# Reshaping a nanobody against bacterial glucose-6-phosphate isomerase

The surface this nanobody covers on bacterial glucose-6-phosphate isomerase is made mostly of strands and loops, with hydrophobic side chains among charged ones. All structures and binding outcomes here are computational predictions, and none has been measured.

Target sequence: MQIKTVRTKEELASVLLSPEEKGPDFAYWVFSGVSQGGQWENMTVLTPGTYGQEFVKTFGHYHNDPHEETYRVVSGKGILLLQKKHFEEGSWTPNKVDRFIIVSILPGDETLITQEWGHSLSNVGNEPLITLDNWTHGHTPADYEEIEELHGMAFYLVKKDGTADIDPNPNYTDHPTPEFMTAAEFAKITKQSI

Starting nanobody: QVQLQESGGGLVQPGGSLRLSCAASGFTVSRYAMGWFRQAPGKEREFVAASNSRFGTINYADSVKGRFTISTDNAKNTVYLQMNSLNSGDTAVYYCAAASILIKTLERVAYFDYWGQGTQVTVSS

Modelled complex:
């Protein structure tokens, strides 16, 4: 088991709602090689807390590789944000999304993510959020480029009056009505697409 | 600061009715999902009913459907559980709970962040 990624606040700044606001110095770690002969390759540990009102989150990305990815929650309380690519005349239009899905995830939940879904994971609890995934295909800068250019996902996940809420990201020109699902409900959608 | 206080428990005959109340302070019930759970001696805490005002959804455990009704009074910041046609299987400590996460139907203990101290309901002939 070895450290694959360390995300500081500075490295996350380009996708934060309020990059100048206070928050944890380290947003998350990704460890590789976590399961001997098992299905899990990576462990992600997200710090609890917020940057201003926005929950600590992963950077967000799309996969250029067409393989599917399975996530499993080990500990903590999370929300997975998922956005579906929009195409106009056969070309991907990154500042528009076809669907935006919000999935609350708890220990033991699994979900399945396919290539058409940009995704970001947020820690909405008071303890570290720990997940496992089976992704072995690497990431390139291109996987992050559109999310970085748009300064995040189509909605930001924020804490308002002690509860989770969403704010639209103004860099997107289209904000579909968000859909709320369990991990099992979302997995049915992606399972049917493979 | 967040507090939930249950009341209205007691001893009731089979077939009888009780109304449980849960007074909330430190938050507004309309911003949270509110739920009722119960725990019989030697058993796991189990789901009874939930009302999520944010989504306008209500869900019940199969064992209480048609007999129990969850409701809220936003002006009193209070959640109720009307329990009808009670039987011995309903004997338990009943807990009020609140959840802040974004999910439409809530039936898992792990969804809920805040809990009351419980109120005893006993059904005996």
């Amino acid at each position: 088991m070895q450290i694959k990624t360390v995300r500081t606040k500075e490295e996350l700044a380009s996708v934060l709602l309020s990059p100048e606001e206070k928050g944890p110095d380290f947003a998350y770690w990704v460890f590789s090689g976590v399961s001997q002969g098992g299905q899990w390759e990576n462990m992600t540990v997200l710090t609890p807390g917020t940057y201003g009102q926005e929950f600590v989150k992963t950077f967000g990305h799309y996969h250029n590789d067409p393989h599917e990815e399975t996530y499993r929650v080990v500990s903590g309380k999370g929300i997975l944000l998922l956005q579906k690519k929009h195409f106009e005349e056969g070309s991907w239009t990154p500042n528009k999304v076809d669907r935006f899905i919000i999935v609350s995830i708890l220990p033991g939940d699994e979900t399945l993510i396919t290539q058409e879904w940009g995704h970001s994971l947020s820690n909405v609890g008071n303890e570290p959020l720990i997940t496992l995934d089976n992704w072995t295909h690497g990431h390139t800068p291109a996987d992050y480029e559109e999310i970085e250019e748009l300064h995040g996902m189509a909605f930001y996940l924020v804490k308002k009056d002690g509860t989770a809420d969403i704010d639209p990201n103004p860099n997107y020109t289209d904000h579909p009505t968000p859909e709320f699902m369990t991990a099992a409900e979302f997995a049915k959608i992606t399972k049917q697409s493979i | 600061q967040v507090q939930l206080q249950e009341s209205g428990g007691g001893l009731v005959q089979p077939g009888g009715s009780l109304r449980l109340s849960c007074a909330a302070s430190g938050f507004t019930v309309s911003r949270y999902a509110m739920g009722w759970f119960r725990q019989a001696p030697g058993k796991e805490r189990e789901f009874v009913a939930a009302s999520n005002s944010r989504f306008g959804t209500i869900n019940y455990a199969d064992s209480v459907k048609g007999r129990f009704t969850i409701s809220t009074d936003n002006a009193k910041n209070t959640v109720y559980l009307q329990m009808n046609s009670l039987n011995s299987g309903d004997t338990a400590v009943y807990y009020c709970a609140a959840a802040s996460i974004l999910i439409k139907t809530l039936e898992r203990v792990a969804y809920f962040d805040y809990w009351g101290q419980g109120t005893q309901v006993t059904v005996s002939s």

Numbering is sequential along each chain rather than by an antibody scheme. Mutations are always in the binder, and each candidate is compared with the parent, the best design so far.

## F to Y at position 55, L to R at 102

Problem: Is this variant worth pursuing for binding?

Solution: No, it is predicted to bind far worse, with no reliable pose. In the parent, F55 in CDR2 rests on target F180, and L102 in CDR3 nestles against target I79, I102, A164 and F180. Arginine's charge may suit that hydrophobic patch poorly.

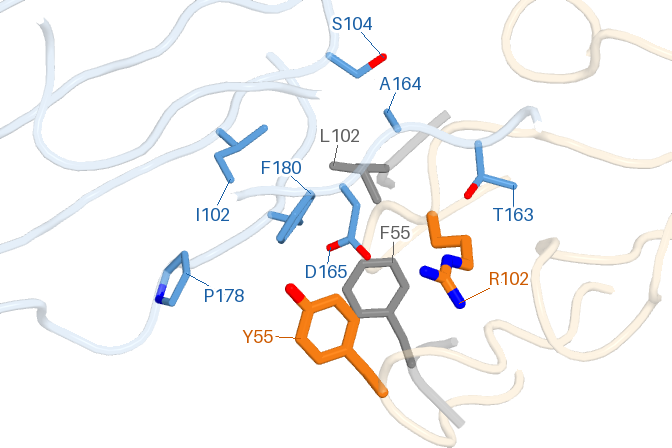
Positions 102 (L to R) and 55 (F to Y) near target I102, A164 and F180, with old side chains gray, new ones orange and target residues blue. The close-ups each come from a single predicted structure, whose polar contacts are dashed; the description keeps to bonds found in a majority of the models.

## F to L at position 55, A to N at 99, K to T at 104, Y to F at 111

Problem: Does this candidate show enhanced affinity over the parent?

Solution: No, predicted affinity is diminished. The parent's F55 and K104 lie against target F180, and its Y111 against target L106. With no dependable pose for the candidate, the cause stays open.

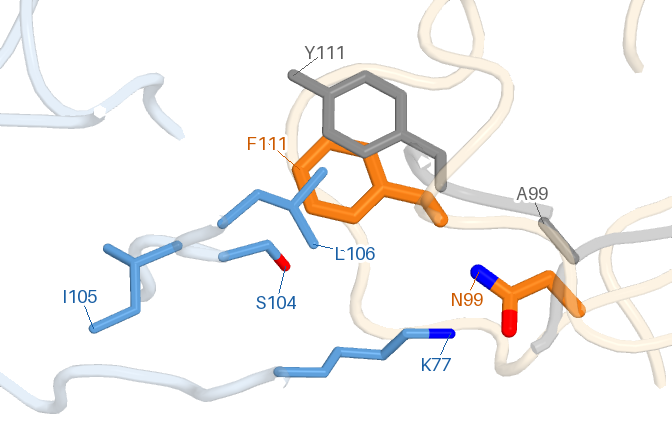
Positions 111 (Y to F) and 99 (A to N), with target S104, I105 and L106.

## F to L at position 55, T to E at 105

Problem: Should this be considered a gain-of-binding variant?

Solution: Yes, it gains predicted binding and becomes the parent. L55 keeps the hydrophobic contact with target F180, while E105 in CDR3 reaches target T182, which threonine did not. Binder K104 gains a salt bridge to target E185, though some hydrogen bonds elsewhere disappear. Neither mutation can take sole credit.

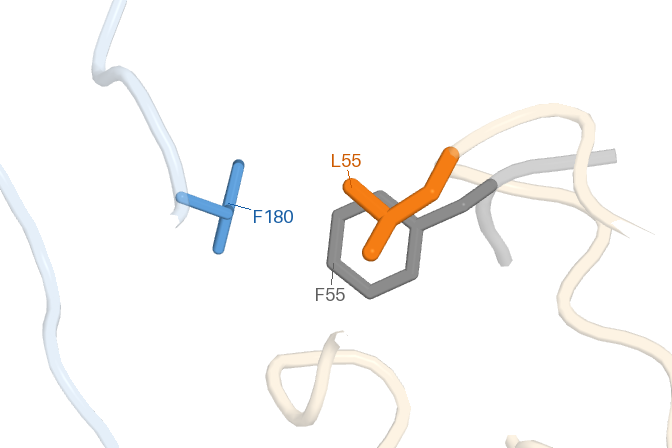
Position 55 (F to L) beside target F180.

## I to Y at position 103, Y to R at 114

Problem: Do these mutations leave affinity intact?

Solution: No, predicted affinity drops. Binder Y103 extends isoleucine's contact with target S104 to K77 and I79, but R114 loses tyrosine's hydrogen bond to the target G162 backbone. The wider packing may not repay that loss.

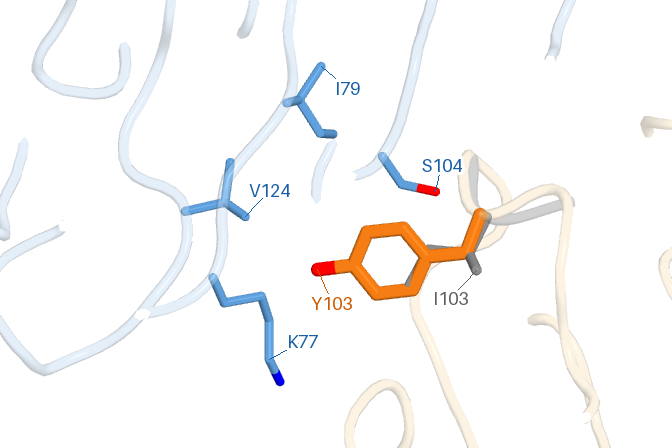
Position 103 (I to Y) among target K77, I79 and S104.

## R to P at position 108, F to L at 112

Problem: What happens to binding in this variant?

Solution: It is predicted to fall sharply, and no trustworthy pose emerges. The parent's R108 leans on target L106 and pairs with target D109, while its F112 only grazes target K77. Proline removes the charge and may distort CDR3.

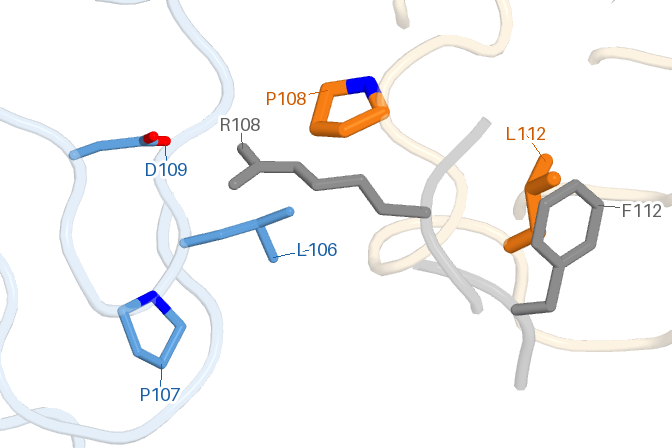
Positions 108 (R to P) and 112 (F to L), with target L106, P107 and D109.

## S to Q at position 100, R to H at 108

Problem: Would this be a stronger or a weaker candidate for binding?

Solution: Much weaker, the prediction suggests, with no settled pose. Shorter, mostly neutral histidine probably cannot replace arginine's salt bridge to target D109. Glutamine may also crowd target T163 and A164, which binder S100 just brushes.

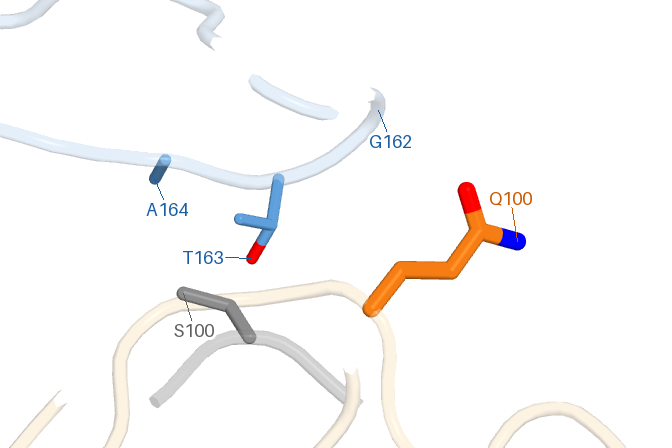
Position 100 (S to Q) beside target G162, T163 and A164.

## Y to P at position 32, Y to K at 111

Problem: Is this candidate worth pursuing for binding?

Solution: No, modelled binding is far worse and the pose is uncertain. The parent's Y32, in CDR1, lies on target T163 and hydrogen-bonds to the D161 backbone. Its Y111 covers target S104 and L106. Losing both rings plausibly removes two supports at once.

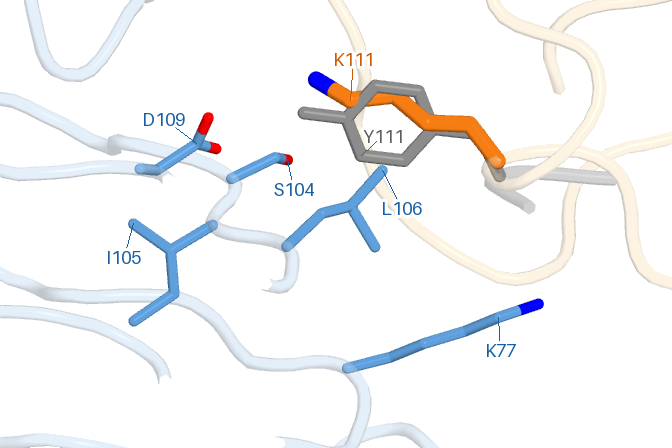
Position 111 (Y to K) near target S104, I105 and L106.

## S to T at position 100, L to I at 102, Y to M at 111, Y to F at 114

Problem: Is affinity enhanced over the parent?

Solution: No, computed affinity is greatly diminished. Binder T100 still makes only light contact. Binder I102 gains a backbone hydrogen bond to target S104 but loses target I79 and D165. Binder M111 keeps only target L106, and F114 lacks the hydroxyl to bond with target G162. These modest changes in shape and polarity may add up.

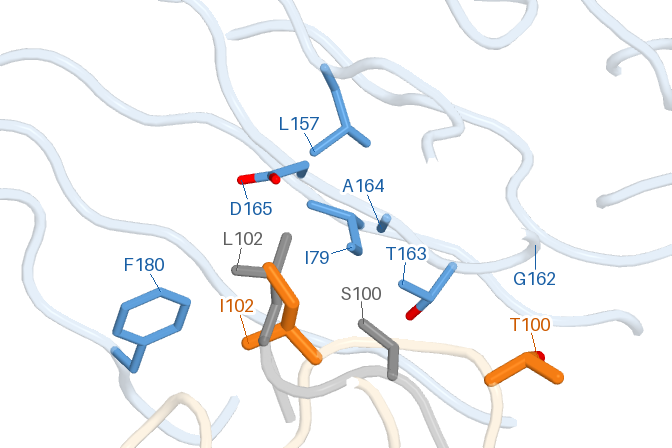
Positions 102 (L to I) and 100 (S to T), with target I79, T163, A164 and F180.

## A to G at position 99, Y to F at 111

Problem: Does this count as a gain-of-binding variant?

Solution: Yes, it gains modelled binding and is the new parent. Binder F111 gives up a hydrogen bond to the target S104 backbone but spreads across target S104, I105 and L106. Binder G99, like alanine, skims target T163, and may let CDR3 settle: binder S100 and K104 gain hydrogen bonds to target T163 and F180, respectively.

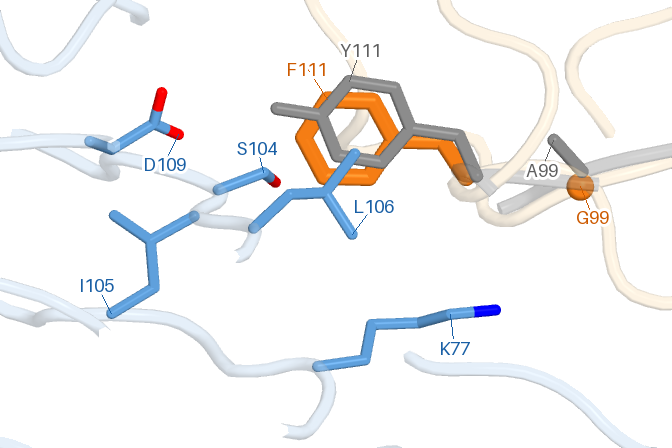
Positions 111 (Y to F) and 99 (A to G), with target S104, I105 and L106.

## T to S at position 57, E to T at 105, F to Y at 111, F to Y at 112

Problem: Does affinity survive these mutations intact?

Solution: No, predicted affinity drops steeply, and the pose shifts. Binder T105 loosens its hold on target T182, and Y111 keeps only target L106, while S57 and Y112 make no stable contact. Reversing two inherited mutations probably contributes.

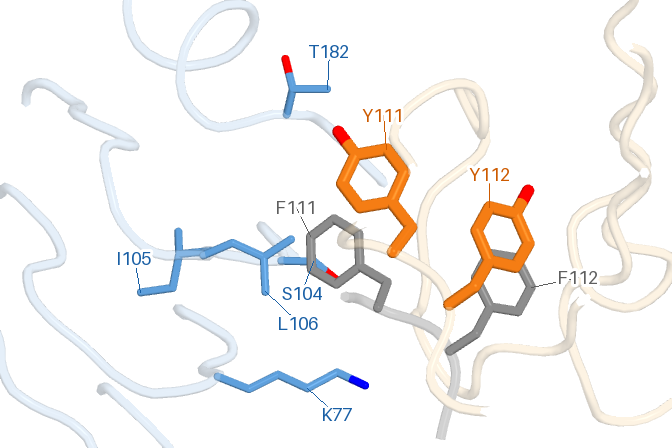
Positions 111 and 112 (both F to Y), with target K77, S104 and L106.

## K to R at position 104, V to E at 109, F to Y at 111, F to Y at 112

Problem: What happens to binding here?

Solution: It likely goes down, by the prediction. Binder R104 preserves lysine's contacts, including the salt bridge to target E185, and E109 and Y112 have no lasting partner. Binder Y111 trades packing on target I105 for a hydrogen bond to target S104, possibly a poor exchange.

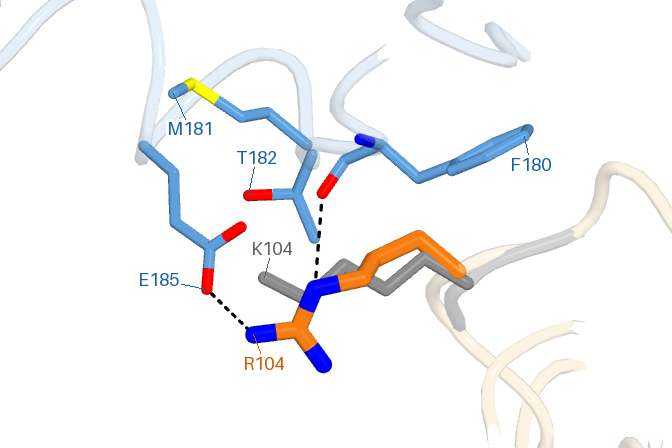
Position 104 (K to R) beside target F180, M181 and E185.

## F to Y at position 112, D to S at 113

Problem: Would this candidate bind more strongly or more weakly?

Solution: More weakly, it seems from the model. Either ring at binder position 112 only grazes target K77. Serine replaces aspartate's salt bridge to that lysine with a hydrogen bond, so the lost charge pairing is the likelier cause.

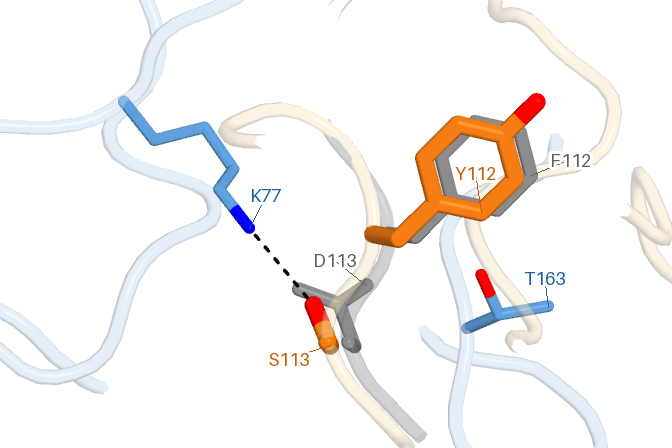
Positions 113 (D to S) and 112 (F to Y), with target K77 and T163.

## I to T at position 103, K to V at 104, A to G at 110, F to Y at 112

Problem: Is this combination worth pursuing for binding?

Solution: Yes, it is predicted to bind better and becomes the parent. Binder V104 forfeits the salt bridge to target E185 and a hydrogen bond, but sits against target F180, M181 and T182. Binder G110 loses target L106 yet keeps its backbone bond to target K77, while T103 and Y112 remain marginal. Compact hydrophobic packing may explain the gain, though valine is not tested alone.

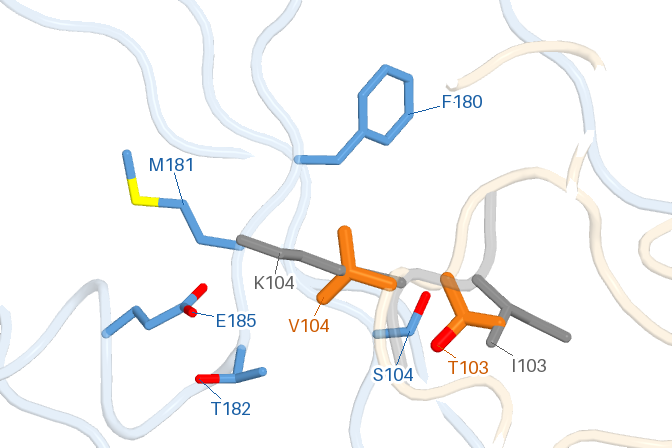
Positions 104 (K to V) and 103 (I to T), with target S104, F180, M181 and T182.

## V to T at position 104, E to A at 105

Problem: Does this variant show enhanced affinity?

Solution: No, expected affinity is diminished. Binder T104 is valine's size but more polar, and keeps just a faint touch on target F180. Binder A105 removes a negative charge near target D109 but nearly lets go of target T182. Lost packing seems to outweigh any relief from repulsion.

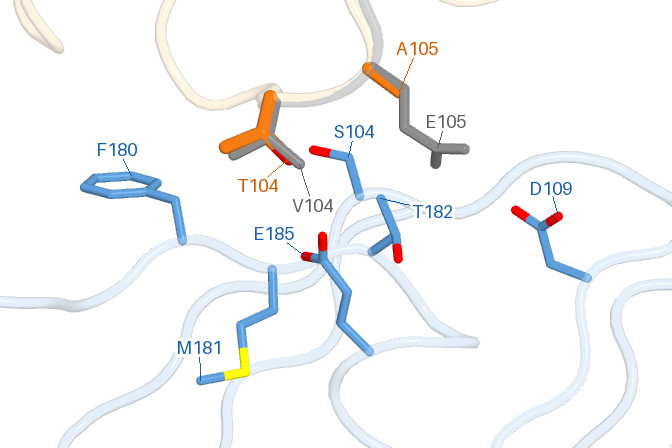
Positions 104 (V to T) and 105 (E to A), with target D109, F180 and T182.

## Y to A at position 32, L to F at 55, D to S at 113, Y to R at 114

Problem: Should this candidate be considered a gain in binding?

Solution: No, it loses predicted binding. Binder A32 abandons target D161 and T163, and S113 forfeits the salt bridge to target K77. Binder F55 still meets target F180, and R114 gains a hydrogen bond to the target G162 backbone, apparently too little to compensate.

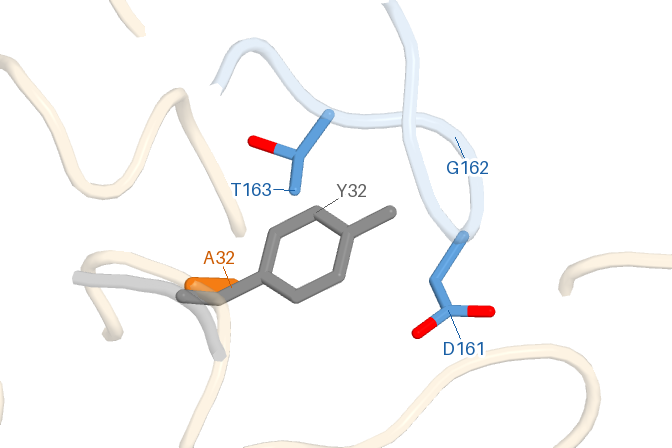
Position 32 (Y to A) near target D161, G162 and T163.

## G to N at position 99, V to T at 104

Problem: Does this pair leave affinity intact?

Solution: No, computed affinity drops. Binder T104 again loses valine's close packing, N99 makes no stable contact, and L102 slips off target I79 and D165. Every candidate with threonine at 104 fares worse, suggesting a poor fit, although it never appears alone.

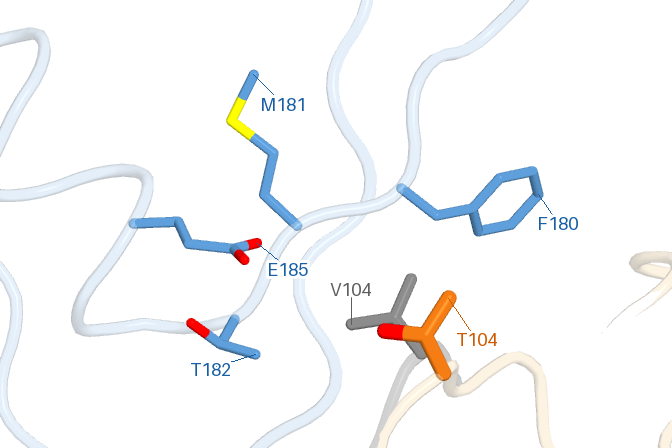
Position 104 (V to T) beside target F180, M181 and T182.

## What this target wants

The best design is the parent carrying V104. It is predicted to bind far better than the start, with a confidently modelled interface. It accumulates L55, G99, T103, V104, E105, G110, F111 and Y112.

Final sequence: QVQLQESGGGLVQPGGSLRLSCAASGFTVSRYAMGWFRQAPGKEREFVAASNSRLGTINYADSVKGRFTISTDNAKNTVYLQMNSLNSGDTAVYYCAAGSILTVELERVGFYDYWGQGTQVTVSS

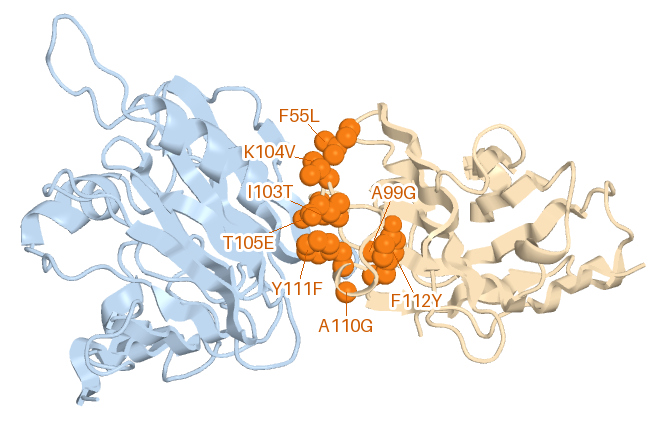
The final complex, with the target pale blue, the binder pale orange and side chains that differ from the start as orange spheres.

The predictions favor a hydrophobic center, with binder L55, L102 and V104 gathered around target F180, and binder F111 lying across target S104 to L106. They also favor a side chain at binder position 105 long enough to reach target T182, as glutamate does.

Around that center, they favor complementary charges: binder R31 with target D161 and D165, binder R54 with target D165, binder R108 with target D109, and binder D113 with target K77. Binder Y32 adds a ring against target T163 and a hydrogen bond to the D161 backbone.

They argue against charge at binder position 102, threonine at 104, asparagine at 99, losing the rings at 32 or 111, and removing the charges at 108 or 113. Because every candidate combines mutations, these single-position preferences remain inferences.